Engineer: Which feature of this target's surface should a binder designer notice first?

Analyst: A tryptophan on an exposed loop, with a leucine on one side and a methionine on the other. The target is a DUF2493 domain-containing protein, and that greasy loop sits near helices rich in charged and polar groups.

Engineer: What are the two starting sequences?

Analyst: They are these.
Target: MAAGGVSKILACGGREYRDYRRLSSVLDNLCHERGWIVGSPDGLWMPNVTVISGMARGADTLAVDWATDNFCPTLKFYADWDTHGKAAGPIRNQQMIDEGKPDLVVAFPGGRGTADMVRRSRKAGIEVVEILA
Starting binder: MTIEEAKKEFIIELKQFLKIIKLRENFIKKMEEKGDYKHLDRQKNKLEEAKEEMKEFIENFKKEIKELQ

Backbone model:
């Protein structure tokens, strides 16, 4: 068990990803399969994780909405475009790994930013589940 | 399993249902007070699902007790 007994999921994906129902179903099922829940697995249960988000539009925001709906804490990481310009996204992605320390990365369909997050996560030895469109 | 054992397990699980229902009711109330409607429909649906699951749980317990008698 992790300290405090709560695993951390980093959710990422495209800025145009809008399918909350699919995202919710994926995250619910992953938590259930892995026992990252409170309640009865065969009865009433809720997810029990901390959600790490890069706070972009799309998948990042939907994951925070899912966390709110399930009373899960969030760790929010913001790209500082004013300070770092084009490098802000990659820097924020590395911060999520270094500071957020996710136990699992779930990548919804996306573009180059999502691919960067997946690459960094795998380089760091973190399990990645990629969700196909 | 004895009737007494079944009753004890029923009470434990029923308390869990009631805790979750109260949690969602309190959240809905808090969001309504703030005027934050973003989550309300989903929470109301989850609340109704939990109530329906609790009703089914109670009905199944009644059947289980009949079978143990």
């Amino acid at each position: 068990m992790a300290a405090g007994g709560v695993s951390k999921i980093l959710a990422c994906g495209g800025r145009e990803y809008r399918d909350y129902r699919r995202l919710s179903s994926v995250l619910d099922n992953l938590c259930h399969e892995r026992g990252w829940i409170v309640g009865s697995p065969d009865g009433l249960w809720m997810p029990n994780v901390t959600v790490i988000s890069g706070m972009a539009r799309g998948a990042d925001t939907l994951a925070v909405d899912w966390a709110t709906d399930n009373f899960c804490p969030t760790l929010k990481f913001y790209a500082d475009w004013d300070t770092h310009g084009k490098a802000a996204g990659p820097i924020r992605n590395q911060q999520m790994i270094d500071e957020g320390k996710p136990d699992l990365v779930v990548a919804f369909p996306g573009g180059r930013g999502t691919a960067d997050m997946v690459r960094r996560s795998r380089k760091a030895g973190i399990e990645v589940v990629e969700i196909l469109a | 399993m004895t009737i007494e054992e079944a009753k004890k397990e029923f009470i434990i699980e029923l308390k869990q249902f009631l805790k979750i229902i109260k949690l969602r009711e309190n959240f809905i109330k808090k969001m309504e007070e703030k005027g934050d409607y973003k989550h309300l429909d989903r929470q109301k649906n989850k609340l109704e699902e939990a109530k329906e699951e609790m009703k089914e749980f109670i009905e199944n317990f009644k059947k289980e007790i009949k079978e143990l008698q």

Engineer: How do they meet at the outset?

Analyst: The loop residues are the target's Leu44, Trp45 and Met46. The binder's first helix lays Phe17, Ile20, Leu23 and Phe27 along Leu44, Met46, Thr68 and Phe71 of the target. Its loop and second helix bring Lys38, His39, Arg42 and Gln43 to the target's Asp65 and Asp69. Everything here, structures and effects alike, is a structural model's prediction: likely, but not verified by measurement.

Engineer: Take Glu13→Phe + Gln16→Met + Leu23→Ala + Glu53→Asp, three on helix 1 and the last on helix 2. With this variant, does the binder become less sticky toward the target?

Analyst: Yes, less sticky, by prediction, so the starting design stays the running best. Before the change, Leu23 rests on the target's Met46 and Phe71, Gln16 on Gly39, and Glu13 and Glu53 only graze the loop. The model cannot settle how the variant docks, so there are no new contacts to read. Alanine's smaller side chain may leave Met46 and Phe71 poorly covered, but four mutations came together and none can be singled out.

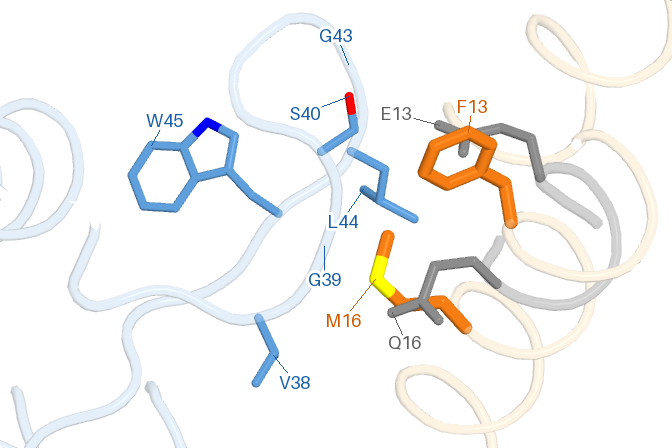
Close-up of Gln16→Met and Glu13→Phe, old side chains gray and new ones orange, near the target's Gly39, Ser40 and Leu44 in blue. These views use one predicted model apiece and draw its polar contacts as dashes; the description keeps to bonds found in a majority of the models.

Engineer: Next is Leu23→Val alone, in the middle of helix 1. Is it expected to be affinity-enhancing or affinity-reducing?

Analyst: Expected to be reducing, and the running best is unchanged. Leu23 covers the target's Met46 and Phe71. Valine is still oily but smaller, so it probably fills that space less well. The variant's docking is unsettled, which leaves the reason an inference.

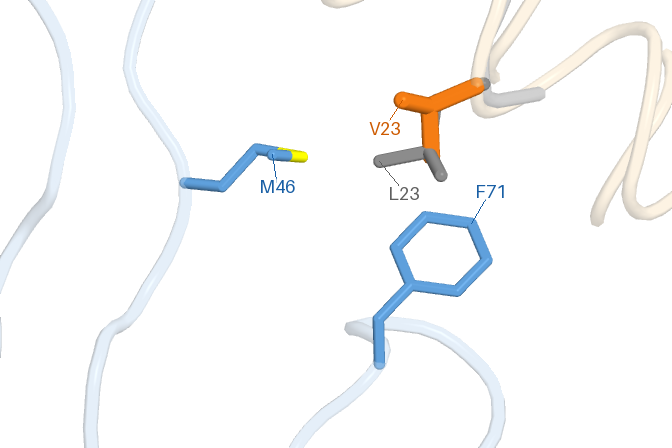
Close-up of Leu23→Val, laid onto the earlier design's pose, with the target's Met46 and Phe71.

Engineer: Asn45→Glu, on helix 2. Does it sacrifice binding strength?

Analyst: Yes, some strength is predicted to be sacrificed, and the mutation is not kept. Asn45 has no steady contact with the target to lose, and the variant gives no reliable placement for the glutamate. The contacts don't explain this result.

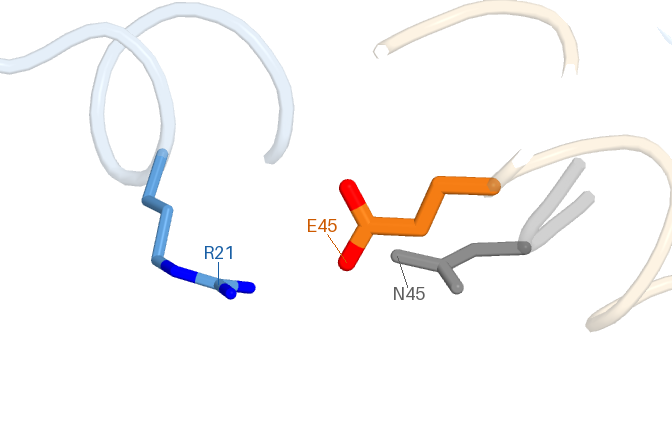
Close-up of Asn45→Glu, with the target's Arg21.

Engineer: Now Phe17→His + Phe27→Tyr on helix 1, with Asn45→Glu + Glu53→Asn on helix 2. Does this set reduce the binder's affinity for the target?

Analyst: No, it is predicted to raise it, and all four mutations enter the running best. Tyr27 keeps its contact with the target's Phe71 and adds a hydrogen bond to Asp69. Glu45 forms a salt bridge with Arg21, while His17 and Asn53 both rest on Leu44. The binder also shifts: Arg24 now hydrogen-bonds to the target's Asn70, and His39 trades Asp69 for Asp65. A plausible reason is that polar groups now meet polar partners, though the set can't be divided. Glu45 did not help by itself in the earlier design.

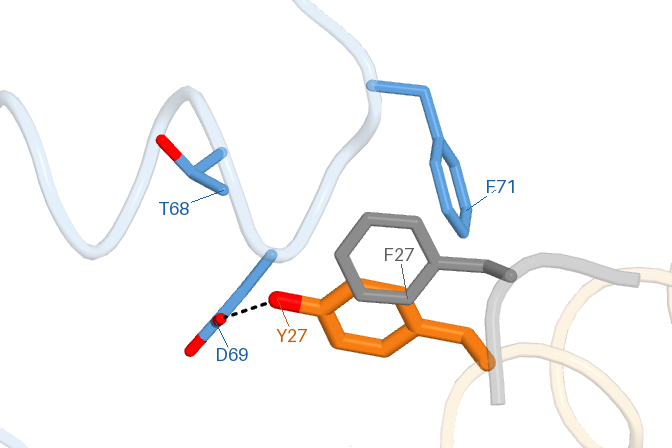
Close-up of Phe27→Tyr, with the target's Thr68, Asp69 and Phe71.

Engineer: On that new running best, Leu23→His. Does the binder become less sticky toward the target?

Analyst: Yes, much less sticky, according to the model, so Leu23 stays. It still sits against the target's Met46 and Phe71. Histidine is more polar, which probably suits that oily pair badly. No dependable docking emerges to show where it goes.

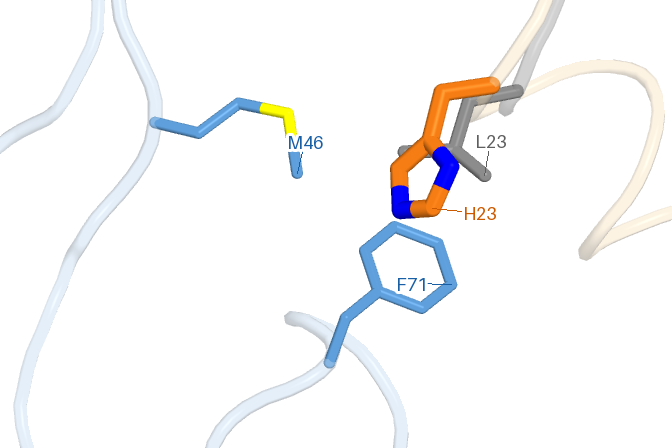
Close-up of Leu23→His, with the target's Met46 and Phe71.

Engineer: Ile12→Glu on helix 1 + Arg42→Val at the start of helix 2. Affinity-enhancing or affinity-reducing?

Analyst: Expected to be enhancing, and both mutations are carried forward. Arg42 has a salt bridge with the target's Asp28 and hydrogen bonds to Ser24 and Ser25, but it also lies close to Arg21, another positive charge. Val42 gives up those polar bonds and rests on Tyr20 and Arg21. Meanwhile the binder's Lys46 gains hydrogen bonds to Ser24 and Asn70. Removing the like-charge clash may be what helps. Residue 12 has no steady target contact before or after, but its share is not isolated.

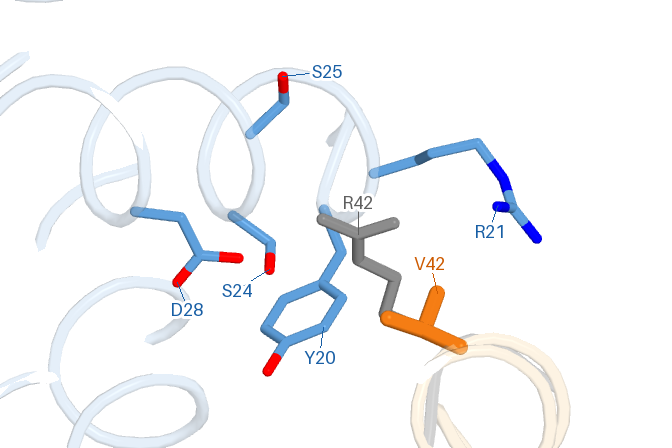
Close-up of Arg42→Val, with the target's Tyr20, Arg21, Ser24, Ser25 and Asp28.

Engineer: Glu59→Lys, further along helix 2. Does it sacrifice binding strength?

Analyst: No, strength is predicted to be about the same, and the running best keeps Glu59. Neither side chain has a steady target contact, which fits the flat result. Asn53 picks up hydrogen bonds to the backbone of the target's Gly43 and Leu44, with no visible gain in the prediction.

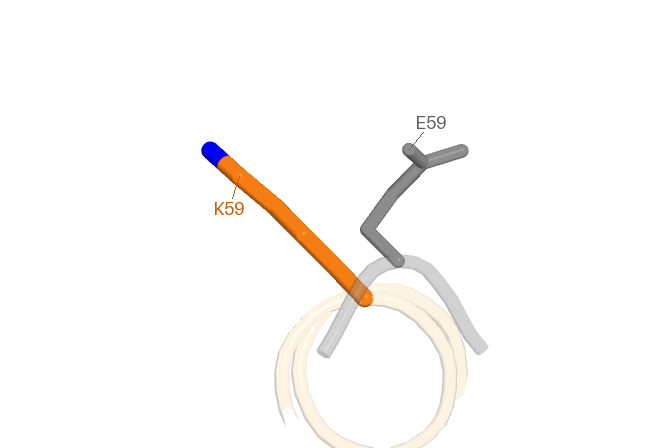
Close-up of Glu59→Lys, with no target residue close enough to be drawn.

Engineer: Leu23→Phe on helix 1 + Lys38→Glu in the binder's loop. Does this pair reduce the binder's affinity for the target?

Analyst: Yes, it is predicted to reduce it greatly, and neither mutation is kept. Lys38 forms a salt bridge with the target's Asp65, and a glutamate there would set negative against negative. Phe23 is bulkier than the leucine that covers Met46 and Phe71. Either could do harm, but the variant's docking is unclear and the two are not separated.

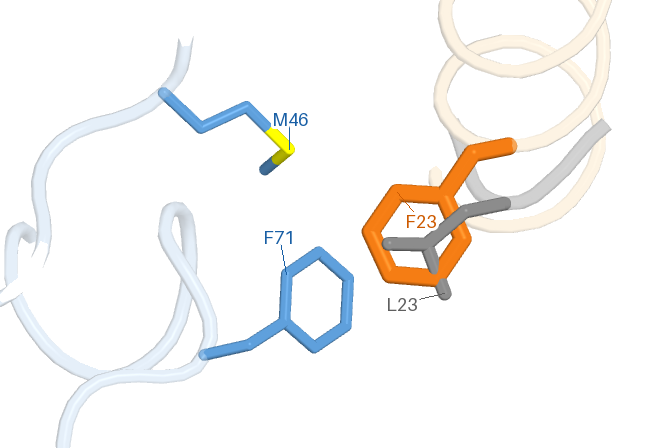
Close-up of Leu23→Phe, with the target's Met46 and Phe71.

Engineer: Gln43→Val, near the start of helix 2. Does the binder become less sticky toward the target?

Analyst: No, it is predicted to become stickier, and Val43 joins the running best. Residue 43 rests on the target's Asp69 both before and after, while Tyr27 adds contact with Thr68. Valine has no polar group left wanting a partner, which may help, but the contacts explain only part of the gain.

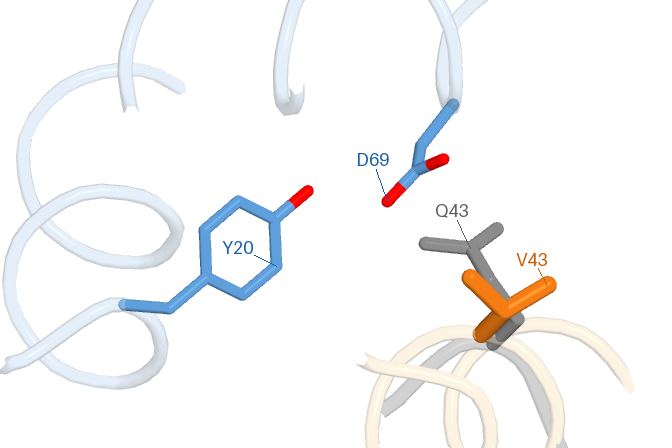
Close-up of Gln43→Val, with the target's Tyr20 and Asp69.

Engineer: Arg24→His on helix 1 + Asn53→Asp on helix 2. Affinity-enhancing or affinity-reducing?

Analyst: Expected to be strongly reducing, so both are dropped. Arg24 lies on the target's Met46 and hydrogen-bonds to Asn70. His24 keeps Met46 and reaches Phe71, but loses the Asn70 bond, perhaps because it is shorter. Residue 53 only brushes Gly43 and Leu44 either way, and Lys46 loses its bond to Ser24. The pair can't be untangled.

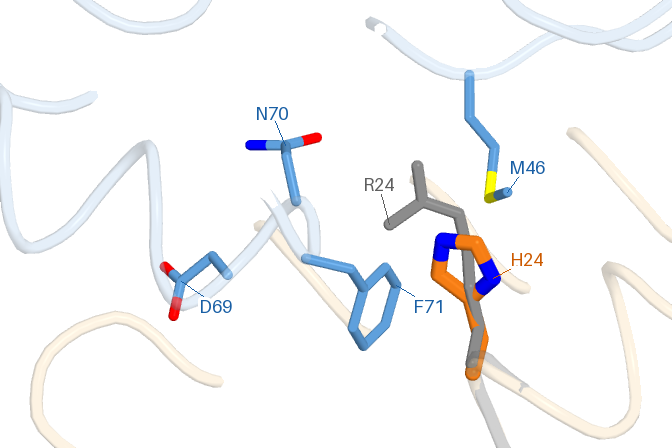
Close-up of Arg24→His, with the target's Met46, Asp69, Asn70 and Phe71.

Engineer: Leu23→Glu on helix 1 + Glu45→Gln on helix 2. Does this design sacrifice binding strength?

Analyst: Yes, a great deal of strength is predicted to be sacrificed, and the running best stands. Glu23 keeps the target's Phe71 but loses Met46, and a charge is a poor match for that oily patch. Gln45 replaces the salt bridge to Arg21 with a hydrogen bond. Both changes look unfavorable, and their shares are unknown.

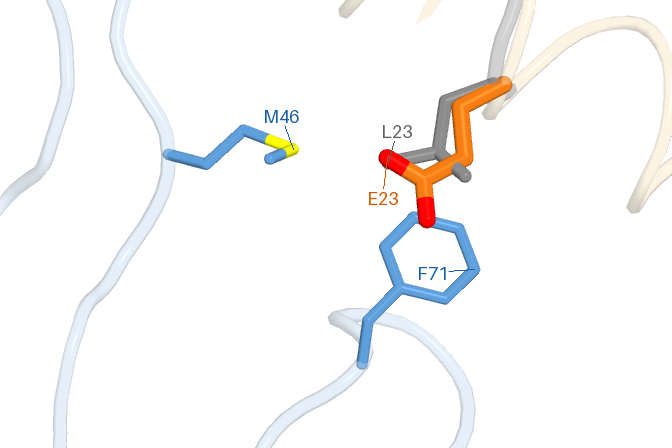
Close-up of Leu23→Glu, with the target's Met46 and Phe71.

Engineer: Four on helix 1: Ile20→Asn + Ile21→Val + Leu23→Ile + Tyr27→Arg. Do they reduce the binder's affinity for the target?

Analyst: Yes, by a wide margin in the prediction, and none is kept. Ile20 covers the target's Leu44, Trp45 and Met46, Leu23 covers Met46 and Phe71, and Tyr27 touches Thr68 and Phe71 while bonding to Asp69. Ile21 only grazes Leu44. Polar Asn20 probably suits the greasy loop poorly, but the variant has no trustworthy docking and the blame can't be divided.

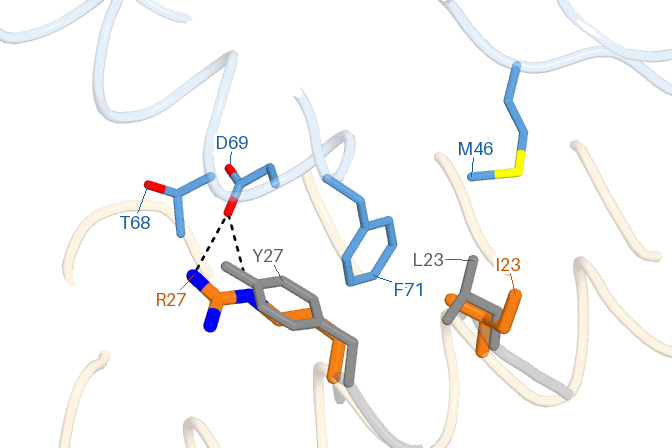
Close-up of Tyr27→Arg and Leu23→Ile, with the target's Met46, Thr68, Asp69 and Phe71.

Engineer: Ile21→Val by itself. Does the binder become less sticky toward the target?

Analyst: No, about equally sticky, as predicted, and Ile21 stays. Both side chains are oily and touch the target's Leu44 only lightly, so a small trim probably matters little.

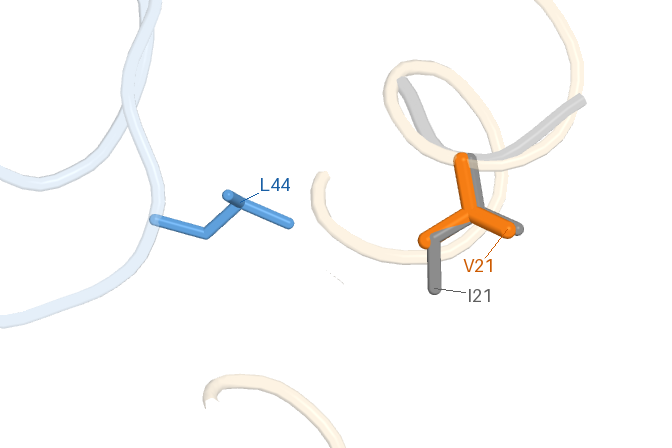
Close-up of Ile21→Val, with the target's Leu44.

Engineer: Leu18→Lys, also on helix 1. Affinity-enhancing or affinity-reducing?

Analyst: Expected to be neither, and the running best keeps Leu18. Neither leucine nor lysine has a steady contact with the target here, which fits the lack of effect.

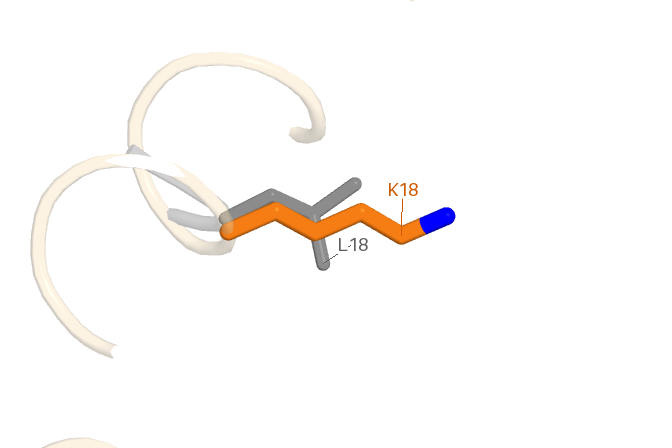
Close-up of Leu18→Lys, with no target residue close enough to be drawn.

Engineer: His17→Phe on helix 1, Lys38→Tyr + His39→Ile in the loop, and Asp41→Glu at the start of helix 2, all together. Is binding strength sacrificed?

Analyst: Yes, heavily, the model predicts, and all four are rejected. Lys38 and His39 both bond to the target's Asp65, Asp41 forms a salt bridge with Arg21, and His17 rests on Leu44. Tyr38 and Ile39 carry no positive charge to offer Asp65, a likely weakness. The variant's docking is unresolved, so no single mutation takes the blame.

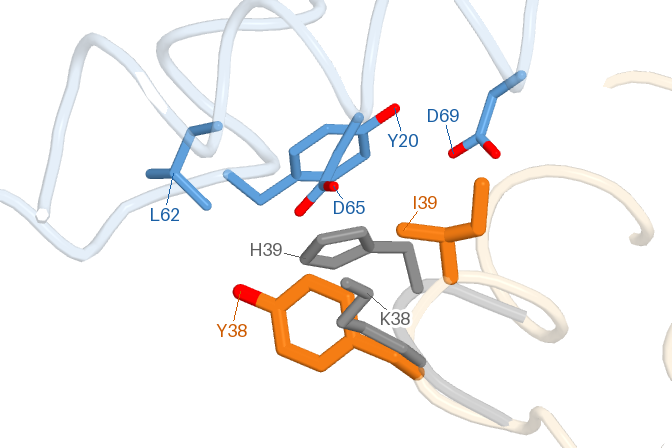
Close-up of His39→Ile and Lys38→Tyr, laid onto the earlier design's pose, with the target's Tyr20, Leu62, Asp65 and Asp69.

Engineer: Glu13→Arg + Leu23→Ile on helix 1, with Val42→Tyr + Glu45→Arg on helix 2. Does this reduce the binder's affinity for the target?

Analyst: Yes, it is predicted to reduce it, and the running best holds. Tyr42 gains a lot, touching the target's Tyr20, Ser24 and Trp66 and hydrogen-bonding to Asp28, Trp66 and Asn70. Elsewhere, Arg13 loses the bond to Ser40, Ile23 loses Met46, and the salt bridges from residues 45 and 41 to Arg21 both vanish. Arg45 brings positive charge toward positive Arg21, a probable cost, though the four remain entangled.

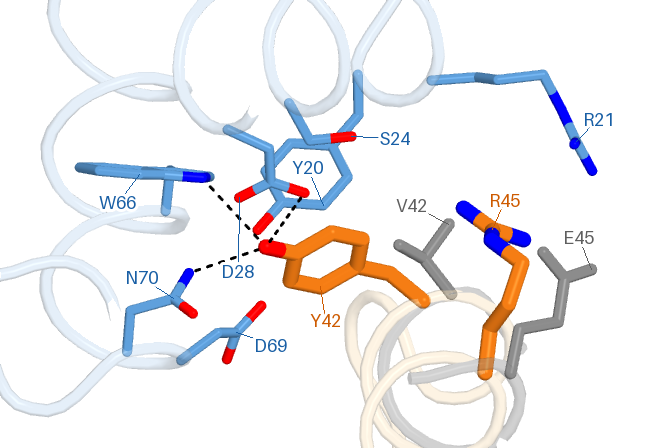
Close-up of Val42→Tyr and Glu45→Arg, with the target's Tyr20, Arg21, Ser24, Asp28, Trp66, Asp69 and Asn70.

Engineer: Glu13→Gln + His17→Gln + Tyr27→Phe on helix 1, with Ala50→Lys on helix 2. Does the binder become less sticky toward the target?

Analyst: Yes, far less sticky, by prediction, and nothing is carried forward. Phe27 still touches the target's Thr68, Asp69 and Phe71, but without a hydroxyl it loses the hydrogen bond to Asp69. Gln13 only grazes Ser40, and Gln17 stays on Leu44. Lys50 adds a hydrogen bond to the backbone of Trp45, yet the Lys38 salt bridge to Asp65 and the Lys46 bond to Asn70 disappear. Lost polar bonds may explain the drop, with no one mutation isolated.

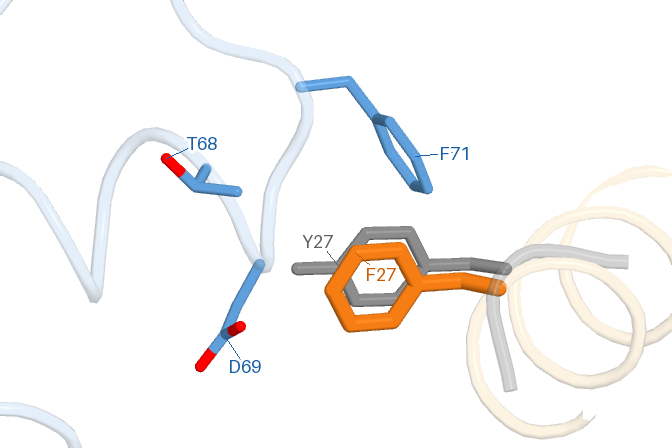
Close-up of Tyr27→Phe, with the target's Thr68, Asp69 and Phe71.

Engineer: Which design ends up on top?

Analyst: The one completed by Gln43→Val, predicted to be far better than the start.
Final binder: MTIEEAKKEFIEELKQHLKIIKLRENYIKKMEEKGDYKHLDVVKEKLEEAKENMKEFIENFKKEIKELQ

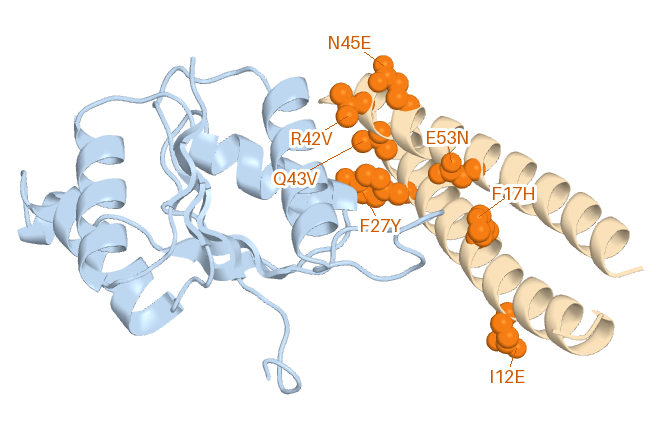
The whole final complex, target pale blue and binder pale orange, with the side chains that differ from the start as orange spheres.

Engineer: So what does this target want from a binder?

Analyst: The predictions favor an oily stripe on helix 1, edged with matched charges. Leucine at 23 is the clearest requirement: valine and histidine each lose on their own, and alanine, phenylalanine, glutamate and isoleucine all appear in losing sets. Keep Ile20 on the target's Leu44, Trp45 and Met46, and favor tyrosine at 27, which pairs ring contact with a bond to Asp69; both rest on grouped mutations.

Engineer: And the charged edge?

Analyst: Positive or polar groups suit the target's acids: Lys38 and His39 at Asp65, Lys46 at Asp28. Acidic Asp41 and Glu45 suit Arg21, though Glu45 pays off only within a set. Small, oily valine is favored at 43, and more tentatively at 42. Avoid charge or polarity at 23, and be wary of negative charge facing Asp65 or positive charge crowding Arg21. Positions 18, 21 and 59 tolerate the single changes tried, so they offer freedom rather than gain.